Side-chain replacements in a nanobody against Escherichia coli YeaC

The N-terminal methionine of YeaC, an uncharacterized Escherichia coli protein and our target, meets the starting nanobody in an unusual way: through a backbone-to-backbone hydrogen bond with the framework, outside the CDR loops. Nothing here is measured; every structure and outcome is a prediction.

Target sequence: MNLDDIINSMMPEVYQRLSTAVELGKWPDGVALTEEQKENCLQLVMLWQARHNIEAQHMTIDTNGQMVMKSKQQLKEDFGISAKPIAMFK

Starting binder: EVQLVESGGGVVQPGGSLRLSCAASGFTVSTAPMYWYRQAAGIERELIASIIPDELITYADSVKGRFTISRDNSENTMYLQMNSLRAEDTGLYYCVKSVGILSIESPEGNVWGQGTLVTVSS

Structure prediction before any mutation:
């Protein structure tokens, strides 16, 4: 088992929970994240985003240098493809 | 100083059970990503279980359904319950505290225990 396996096992609900905890600085029960926990959660969130954004192909930079979300149709195609690898079956 | 001490290894017959303990000092077990690795003779170390705050637990396919990682904050101890043991489970078992999630790819920089030997033989 490697880092990719851990990230691929993260369901979107786990990702959202970690992302929210980082934004608020605390867990759902109100307990504050330590600095180490913030760093670890942020790394997980970033790795999950990079895995799915790379497979999903990707935010683009517009002519103004701003990040632009892909079209609704393109996101559906990317998520459909990416969701299949997330649910790995042996 | 962060330190990890494994215990609970021993000799057991196939189908048997063992519970490994990882006593931690210098940090709180509930706050850090922690792992179990095992190493058989002549083989690279294998990451077999992870527990990452909050509630993210992952197992290698080779142990899934047989091994259970857990922690007890009052004893500051992580556990690995090993059931239905097989000969291929024989090896040196290490507990590990992560220095950061990316350190899984370069585990030498993590904090390692000394290891506890598990031997599964008839």
């Amino acid at each position: 088992m490697n880092l990719d396996d851990i990230i691929n096992s993260m369901m979107p609900e786990v990702y959202q929970r970690l992302s929210t905890a980082v934004e608020l600085g605390k867990w759902p029960d109100g307990v504050a994240l330590t600095e180490e926990q913030k760093e670890n959660c942020l790394q997980l969130v970033m790795l999950w985003q990079a895995r799915h954004n790379i497979e999903a192909q990707h935010m683009t930079i517009d002519t103004n240098g701003q990040m632009v979300m892909k079209s609704k149709q393109q996101l559906k195609e990317d998520f459909g493809i990416s969701a299949k690898p997330i649910a790995m079956f042996k | 100083e962060v330190q990890l001490v494994e215990s609970g290894g021993g000799v057991v017959q196939p189908g048997g059970s063992l519970r490994l303990s990882c006593a931690a000092s210098g940090f709180t077990v509930s706050t850090a990503p922690m792992y179990w690795y095992r190493q058989a003779a002549g083989i690279e170390r294998e990451l077999i279980a992870s527990i990452i705050p909050d509630e993210l637990i992952t197992y290698a396919d080779s142990v899934k359904g047989r091994f259970t990682i857990s922690r007890d904050n009052s004893e500051n101890t992580m556990y690995l319950q090993m059931n239905s043991l097989r000969a291929e489970d024989t090896g040196l078992y290490y507990c590990v505290k992560s220095v950061g999630i990316l350190s899984i790819e370069s585990p030498e920089g993590n904090v390692w225990g000394q290891g506890t030997l598990v031997t599964v033989s008839s």

Numbering is sequential along each chain, with no antibody scheme applied. Every replacement is in the binder, and each variant is built on and compared with the reference, the best design so far.

With p.Pro53Ile in CDR2 and p.Ile101Val in CDR3, predicted binding goes up. Ile53 rests against target Leu18, which proline only grazed. Val101 gives up packing on target Gln43 but keeps the backbone hydrogen bond there and adds one to target Asn40. Either replacement could be responsible, and both enter the reference.

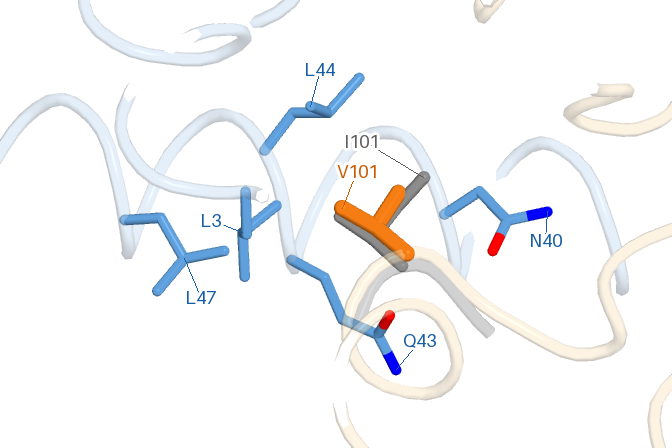
The p.Ile101Val site, with the old side chain gray, the new one orange and target residues, including Asn40, Gln43 and Leu44, blue. The close-ups each come from a single predicted structure, whose polar contacts are dashed; the text follows the consensus of the predictions, so the two can differ.

Together, p.Ile52Met in CDR2 and p.Ile104Leu in CDR3 are expected to weaken binding greatly. The isoleucines lightly touch target Ile6, along with target Leu44 and Leu3 respectively. The variant cannot be placed reliably on the target, so its contacts offer no explanation.

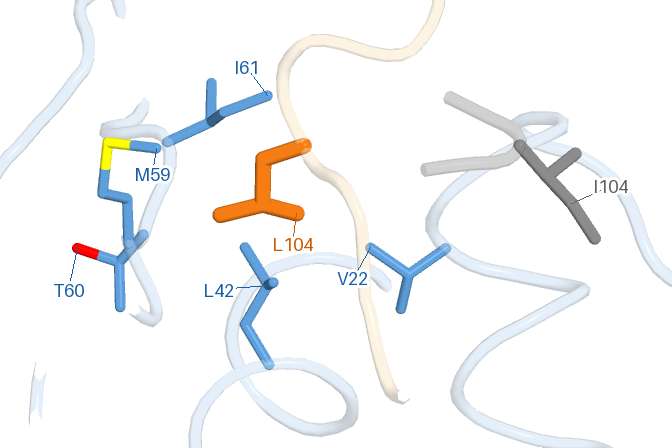
The p.Ile104Leu site with target Val22, Leu42 and Met59, the old binder superposed on the new pose.

The p.Ala32Ser variant's predicted engagement with the target intensifies. This CDR1 alanine barely reaches target Glu36, whereas serine hydrogen-bonds to it. A hydroxyl beside a carboxylate is a plausible source of the gain, and Ser32 is kept.

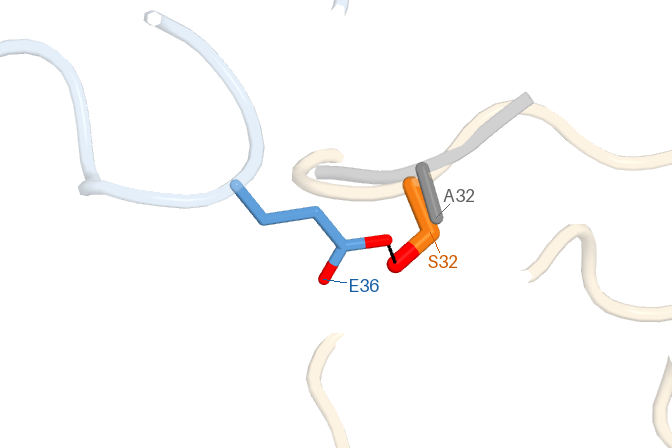
The p.Ala32Ser replacement beside target Glu36.

Carrying p.Leu102Ser in CDR3, the binder is predicted to bind worse than the reference. Leucine lies against target Gln43, while serine only skims it and target Leu3. The small polar side chain probably covers too little surface.

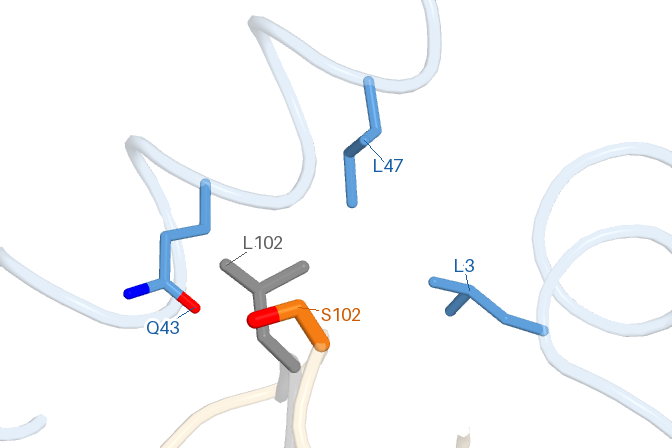
The p.Leu102Ser replacement with target Leu3, Gln43 and Leu47.

Given p.Ile53Phe, we would expect essentially unaltered binding. The ring retains target Leu18 and also reaches target Trp27, Gln37, Asn40, Cys41 and Leu44. There is evidently room for it, but the wider contact brings no clear advantage, so Ile53 stays.

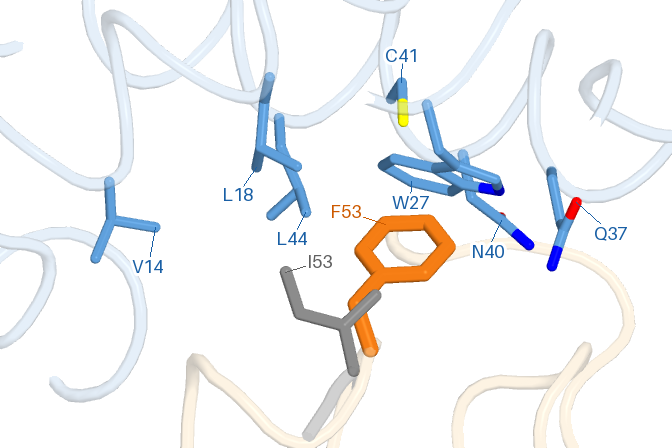
The p.Ile53Phe replacement among target Leu18, Trp27, Gln37 and Cys41.

With p.Ile53Tyr, predicted binding stays about where it is. Tyrosine leaves target Leu18 for target Trp27, Gln37 and Cys41 and hydrogen-bonds to target Asn40, while binder Ser32 loses its bond to target Glu36. Gains and losses may cancel, and the reference stands.

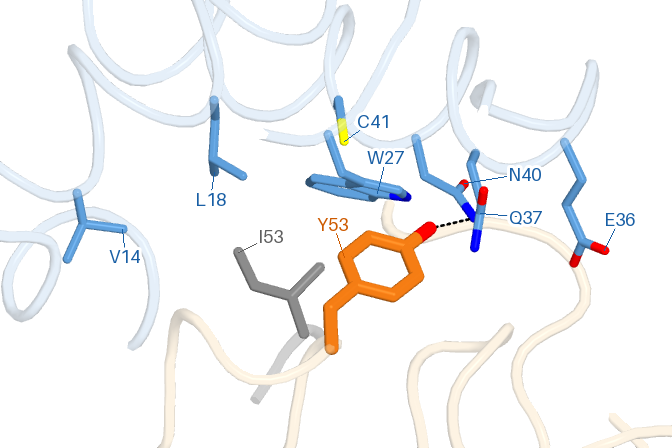
The p.Ile53Tyr replacement among target Trp27, Gln37, Asn40 and Cys41.

The CDR2 replacement p.Tyr59Gln is expected to leave binding much as it is. Both side chains merely brush target Met1, which suggests the ring contributes little there. Glutamine is not adopted.

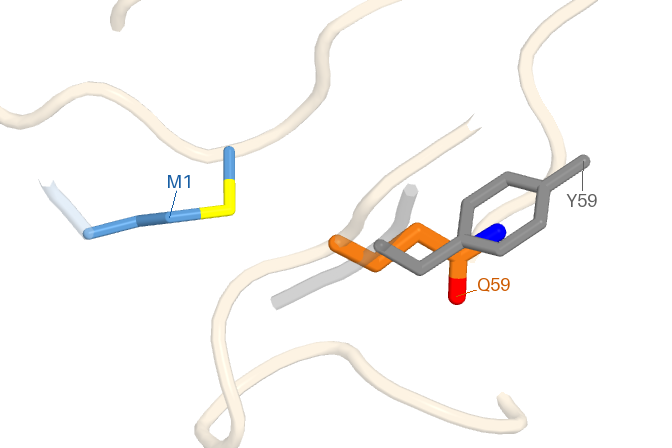
The p.Tyr59Gln replacement near target Met1.

With p.Asp54Pro and p.Thr58Ser in CDR2, modelled engagement fades. Ser58 preserves the hydrogen bond to target Ser9 and the contact with target Met1, but, lacking threonine's methyl, loses target Ile6. Binder position 54 has no stable partner either way, although proline could restrict the loop. The two effects cannot be separated.

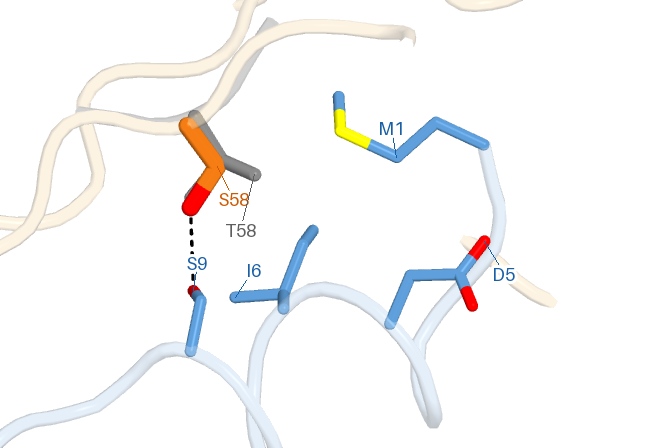
The p.Thr58Ser replacement with target Met1, Ile6 and Ser9.

Carrying p.Tyr59Met and p.Gly100Tyr, the binder is predicted to bind better than the reference. Met59 still only grazes target Met1. In CDR3, where glycine made little contact, Tyr100 lies across target Glu36, Glu39, Asn40 and Gln43. Such a helix face is polar, but its methylene groups offer a ring something to rest on. Binder Ser32 and Lys97 lose their hydrogen bond and salt bridge to target Glu36, which binder Val99 now packs against. Both replacements are carried forward.

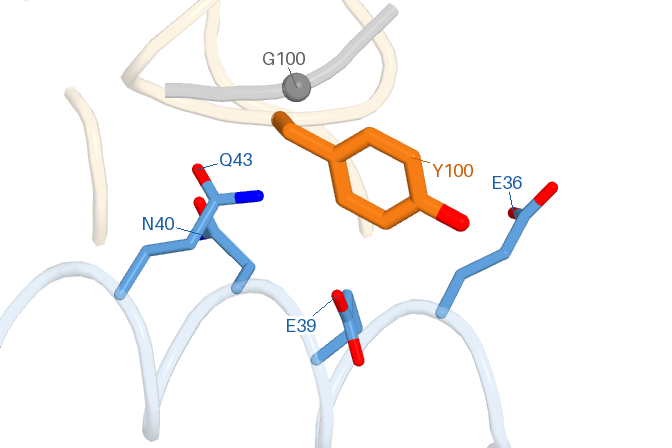
The p.Gly100Tyr site with target Glu36, Glu39, Asn40 and Gln43, the old binder superposed on the new pose.

Given p.Met59Tyr and, in CDR3, p.Ser98Ala, we would expect diminished binding. Tyr59 hardly touches target Met1, and Ala98 gains only a glancing contact with target Glu36. Binder Ser32 and Lys97 recover their bonds to that glutamate, but binder Val99 leaves it, and binder Leu102 and Glu105 lose their packing and salt bridge with target Lys76. The cost appears indirect.

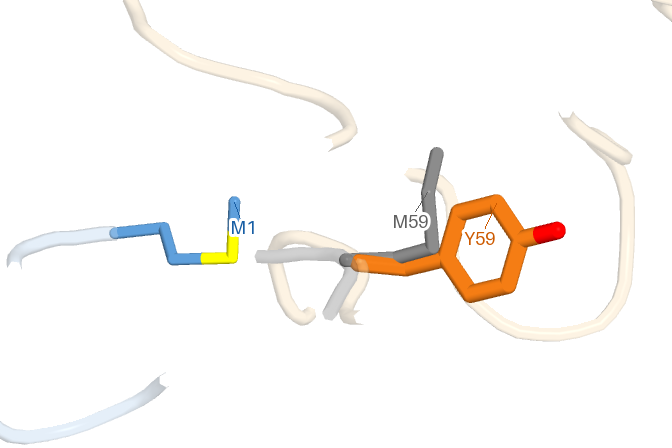
The p.Met59Tyr replacement near target Met1.

With p.Leu56Phe in CDR2 and p.Pro107Leu in CDR3, predicted binding goes down. Phe56 keeps leucine's target partners, Ile6, Met10 and Leu44, and adds Val14, but binder Ile53 comes off target Leu18. The ring may displace its neighbour, or removing Pro107, which has no steady target contact, may loosen CDR3.

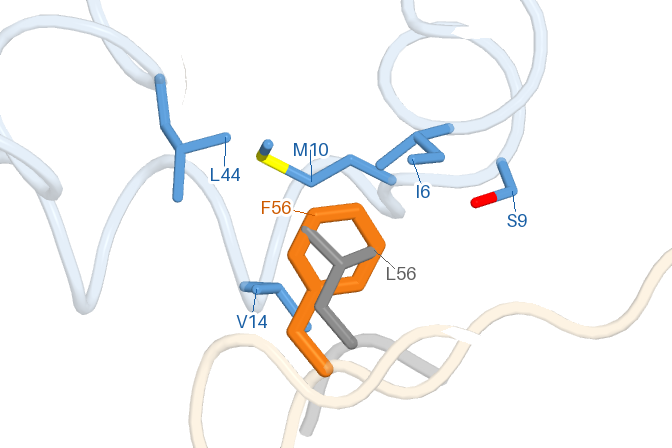
The p.Leu56Phe replacement among target Ile6, Met10, Val14 and Leu44.

The pair p.Leu56Thr and p.Leu102Tyr is expected to weaken binding severely. In the reference, Leu56 covers its hydrophobic patch and Leu102 nestles among target Gln43, Leu47, Lys76, Phe79 and Ile81. Threonine may be too small and polar, or tyrosine too bulky, but no trustworthy pose emerges to check either idea.

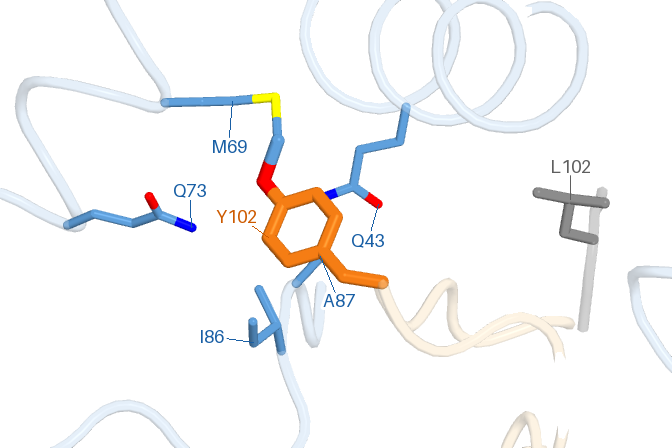
The p.Leu102Tyr site with target Gln43, Met69 and Gln73, the old binder superposed on the new pose.

With p.Met59Tyr alone, computed engagement probably fades. Neither residue does more than brush target Met1, so local contacts do not explain it. Binder Leu102 and Glu105 again lose their packing and salt bridge with target Lys76, hinting that Met59 influences how the whole binder sits.

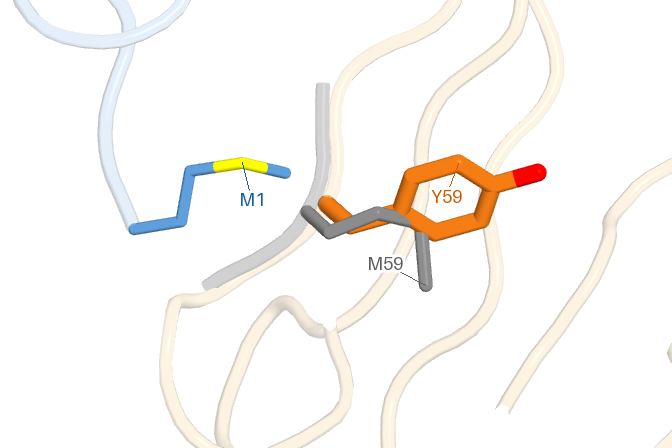
The p.Met59Tyr replacement beside target Met1.

Carrying p.Thr31Gln in CDR1 and p.Ser106Phe in CDR3, the binder is predicted to bind worse than the reference. Gln31, like threonine, barely meets target Gln37. Phe106 exchanges a faint touch on target Ile81 for packing on target Gly80, Ala83 and Pro85. Meanwhile the same target Lys76 contacts go and binder Leu56 loses target Ile6, so the new surface may come at the expense of a better one.

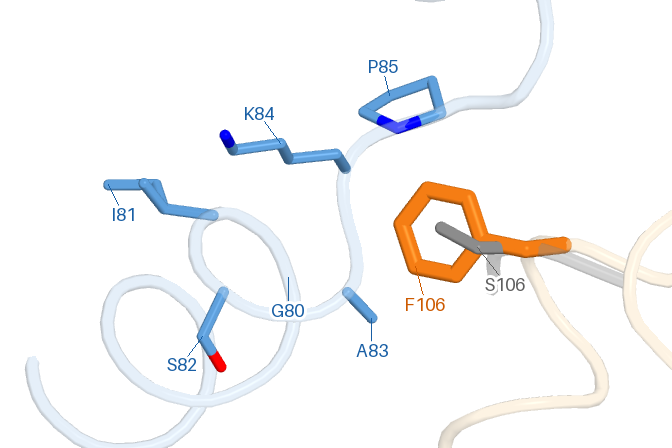
The p.Ser106Phe replacement with target Gly80, Ile81, Ala83 and Pro85.

Given p.Thr31His and p.Tyr100Arg, the expectation is diminished binding. His31 gains packing on target Trp27, a hydrogen bond to target Asp29 and a backbone one to target Gln37. Arg100 forms a salt bridge with target Glu39 but gives up tyrosine's broad packing, and binder Leu102 loses target Leu47. Those losses may outweigh the new bonds, though neither replacement is isolated.

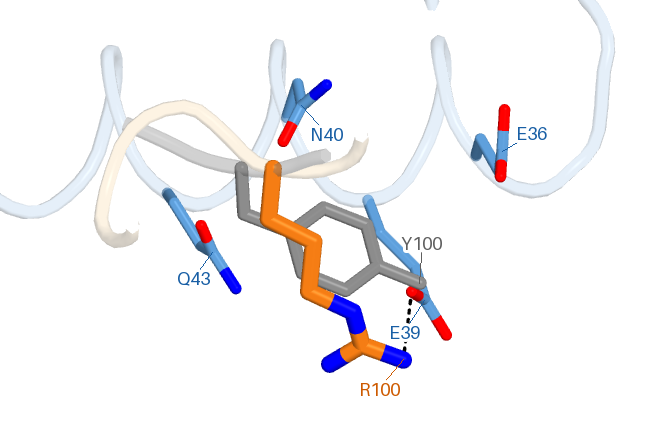
The p.Tyr100Arg replacement with target Glu36, Glu39, Asn40 and Gln43.

With p.Tyr100Gly, predicted binding drops. Glycine scarcely touches the helix, the pose shifts, and binder Leu102 loses its backbone hydrogen bond to target Gln43. Binder Ser32 and Lys97 regain target Glu36 without making up the difference. This single reversal supports a contribution from Tyr100 itself.

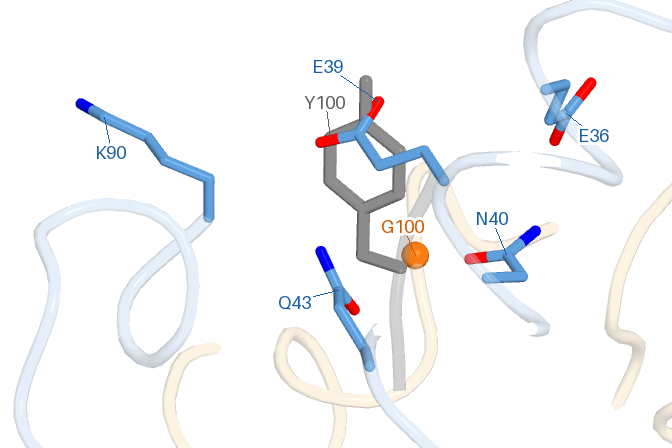
The p.Tyr100Gly site with target Glu36, Glu39, Asn40 and Gln43, the old binder superposed on the new pose.

Together, p.Tyr100Asn and p.Glu108Leu in CDR3 are expected to weaken binding. Asn100 hydrogen-bonds to target Glu39 and packs there and on target Gln43, but no longer covers target Glu36 or Asn40. Leu108 loses glutamate's faint contact with target Pro85. Reduced coverage of the helix would fit the other replacements of Tyr100, although Leu108 may share the cost.

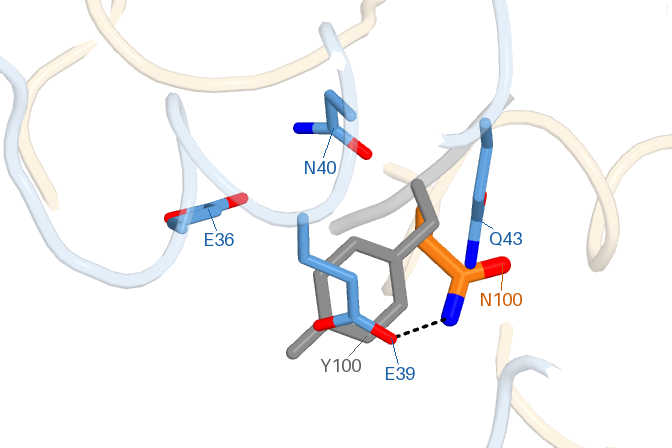
The p.Tyr100Asn replacement with target Glu36, Glu39, Asn40 and Gln43.

The best design overall carries p.Ala32Ser, p.Pro53Ile, p.Tyr59Met, p.Gly100Tyr and p.Ile101Val. It is predicted to bind far better than the start, with moderate confidence in the modelled interface.

Final binder: EVQLVESGGGVVQPGGSLRLSCAASGFTVSTSPMYWYRQAAGIERELIASIIIDELITMADSVKGRFTISRDNSENTMYLQMNSLRAEDTGLYYCVKSVYVLSIESPEGNVWGQGTLVTVSS

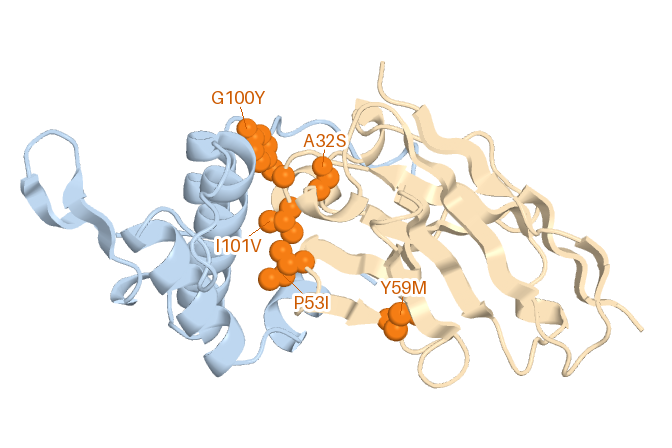
The final complex, with the target pale blue, the binder pale orange and the side chains that differ from the start as orange spheres.

Against YeaC, the predictions favor a CDR3 that lies along the target helix from Glu36 to Leu47. Binder position 100 does best with tyrosine's broad ring, while binder Val101 and Leu102 make backbone hydrogen bonds to target Asn40 and Gln43 and supply aliphatic packing. Further along, binder Ile104 and Glu105 cover target Leu3, and the glutamate pairs with target Lys76.

In CDR2, the favored side chains are medium-sized and mostly hydrophobic: Ile52, Ile53 and Leu56 against target Ile6, Met10, Leu18 and Leu44, and Thr58, which packs beside framework Leu47 on target Met1 while bonding to target Ser9. Binder position 53 accepts aromatics without benefit, and methionine is probably preferable to tyrosine at 59. Binder Ser32 helps when introduced, although its hydrogen bond is absent from the final model.

The predictions argue against glycine at binder position 100 and serine at 102 and, less directly because the evidence comes from paired replacements, against altering binder Leu56, Thr58 or the Ile52 and Ile104 pair. They give no reason to trade existing packing for extra hydrogen bonds, salt bridges or peripheral contacts.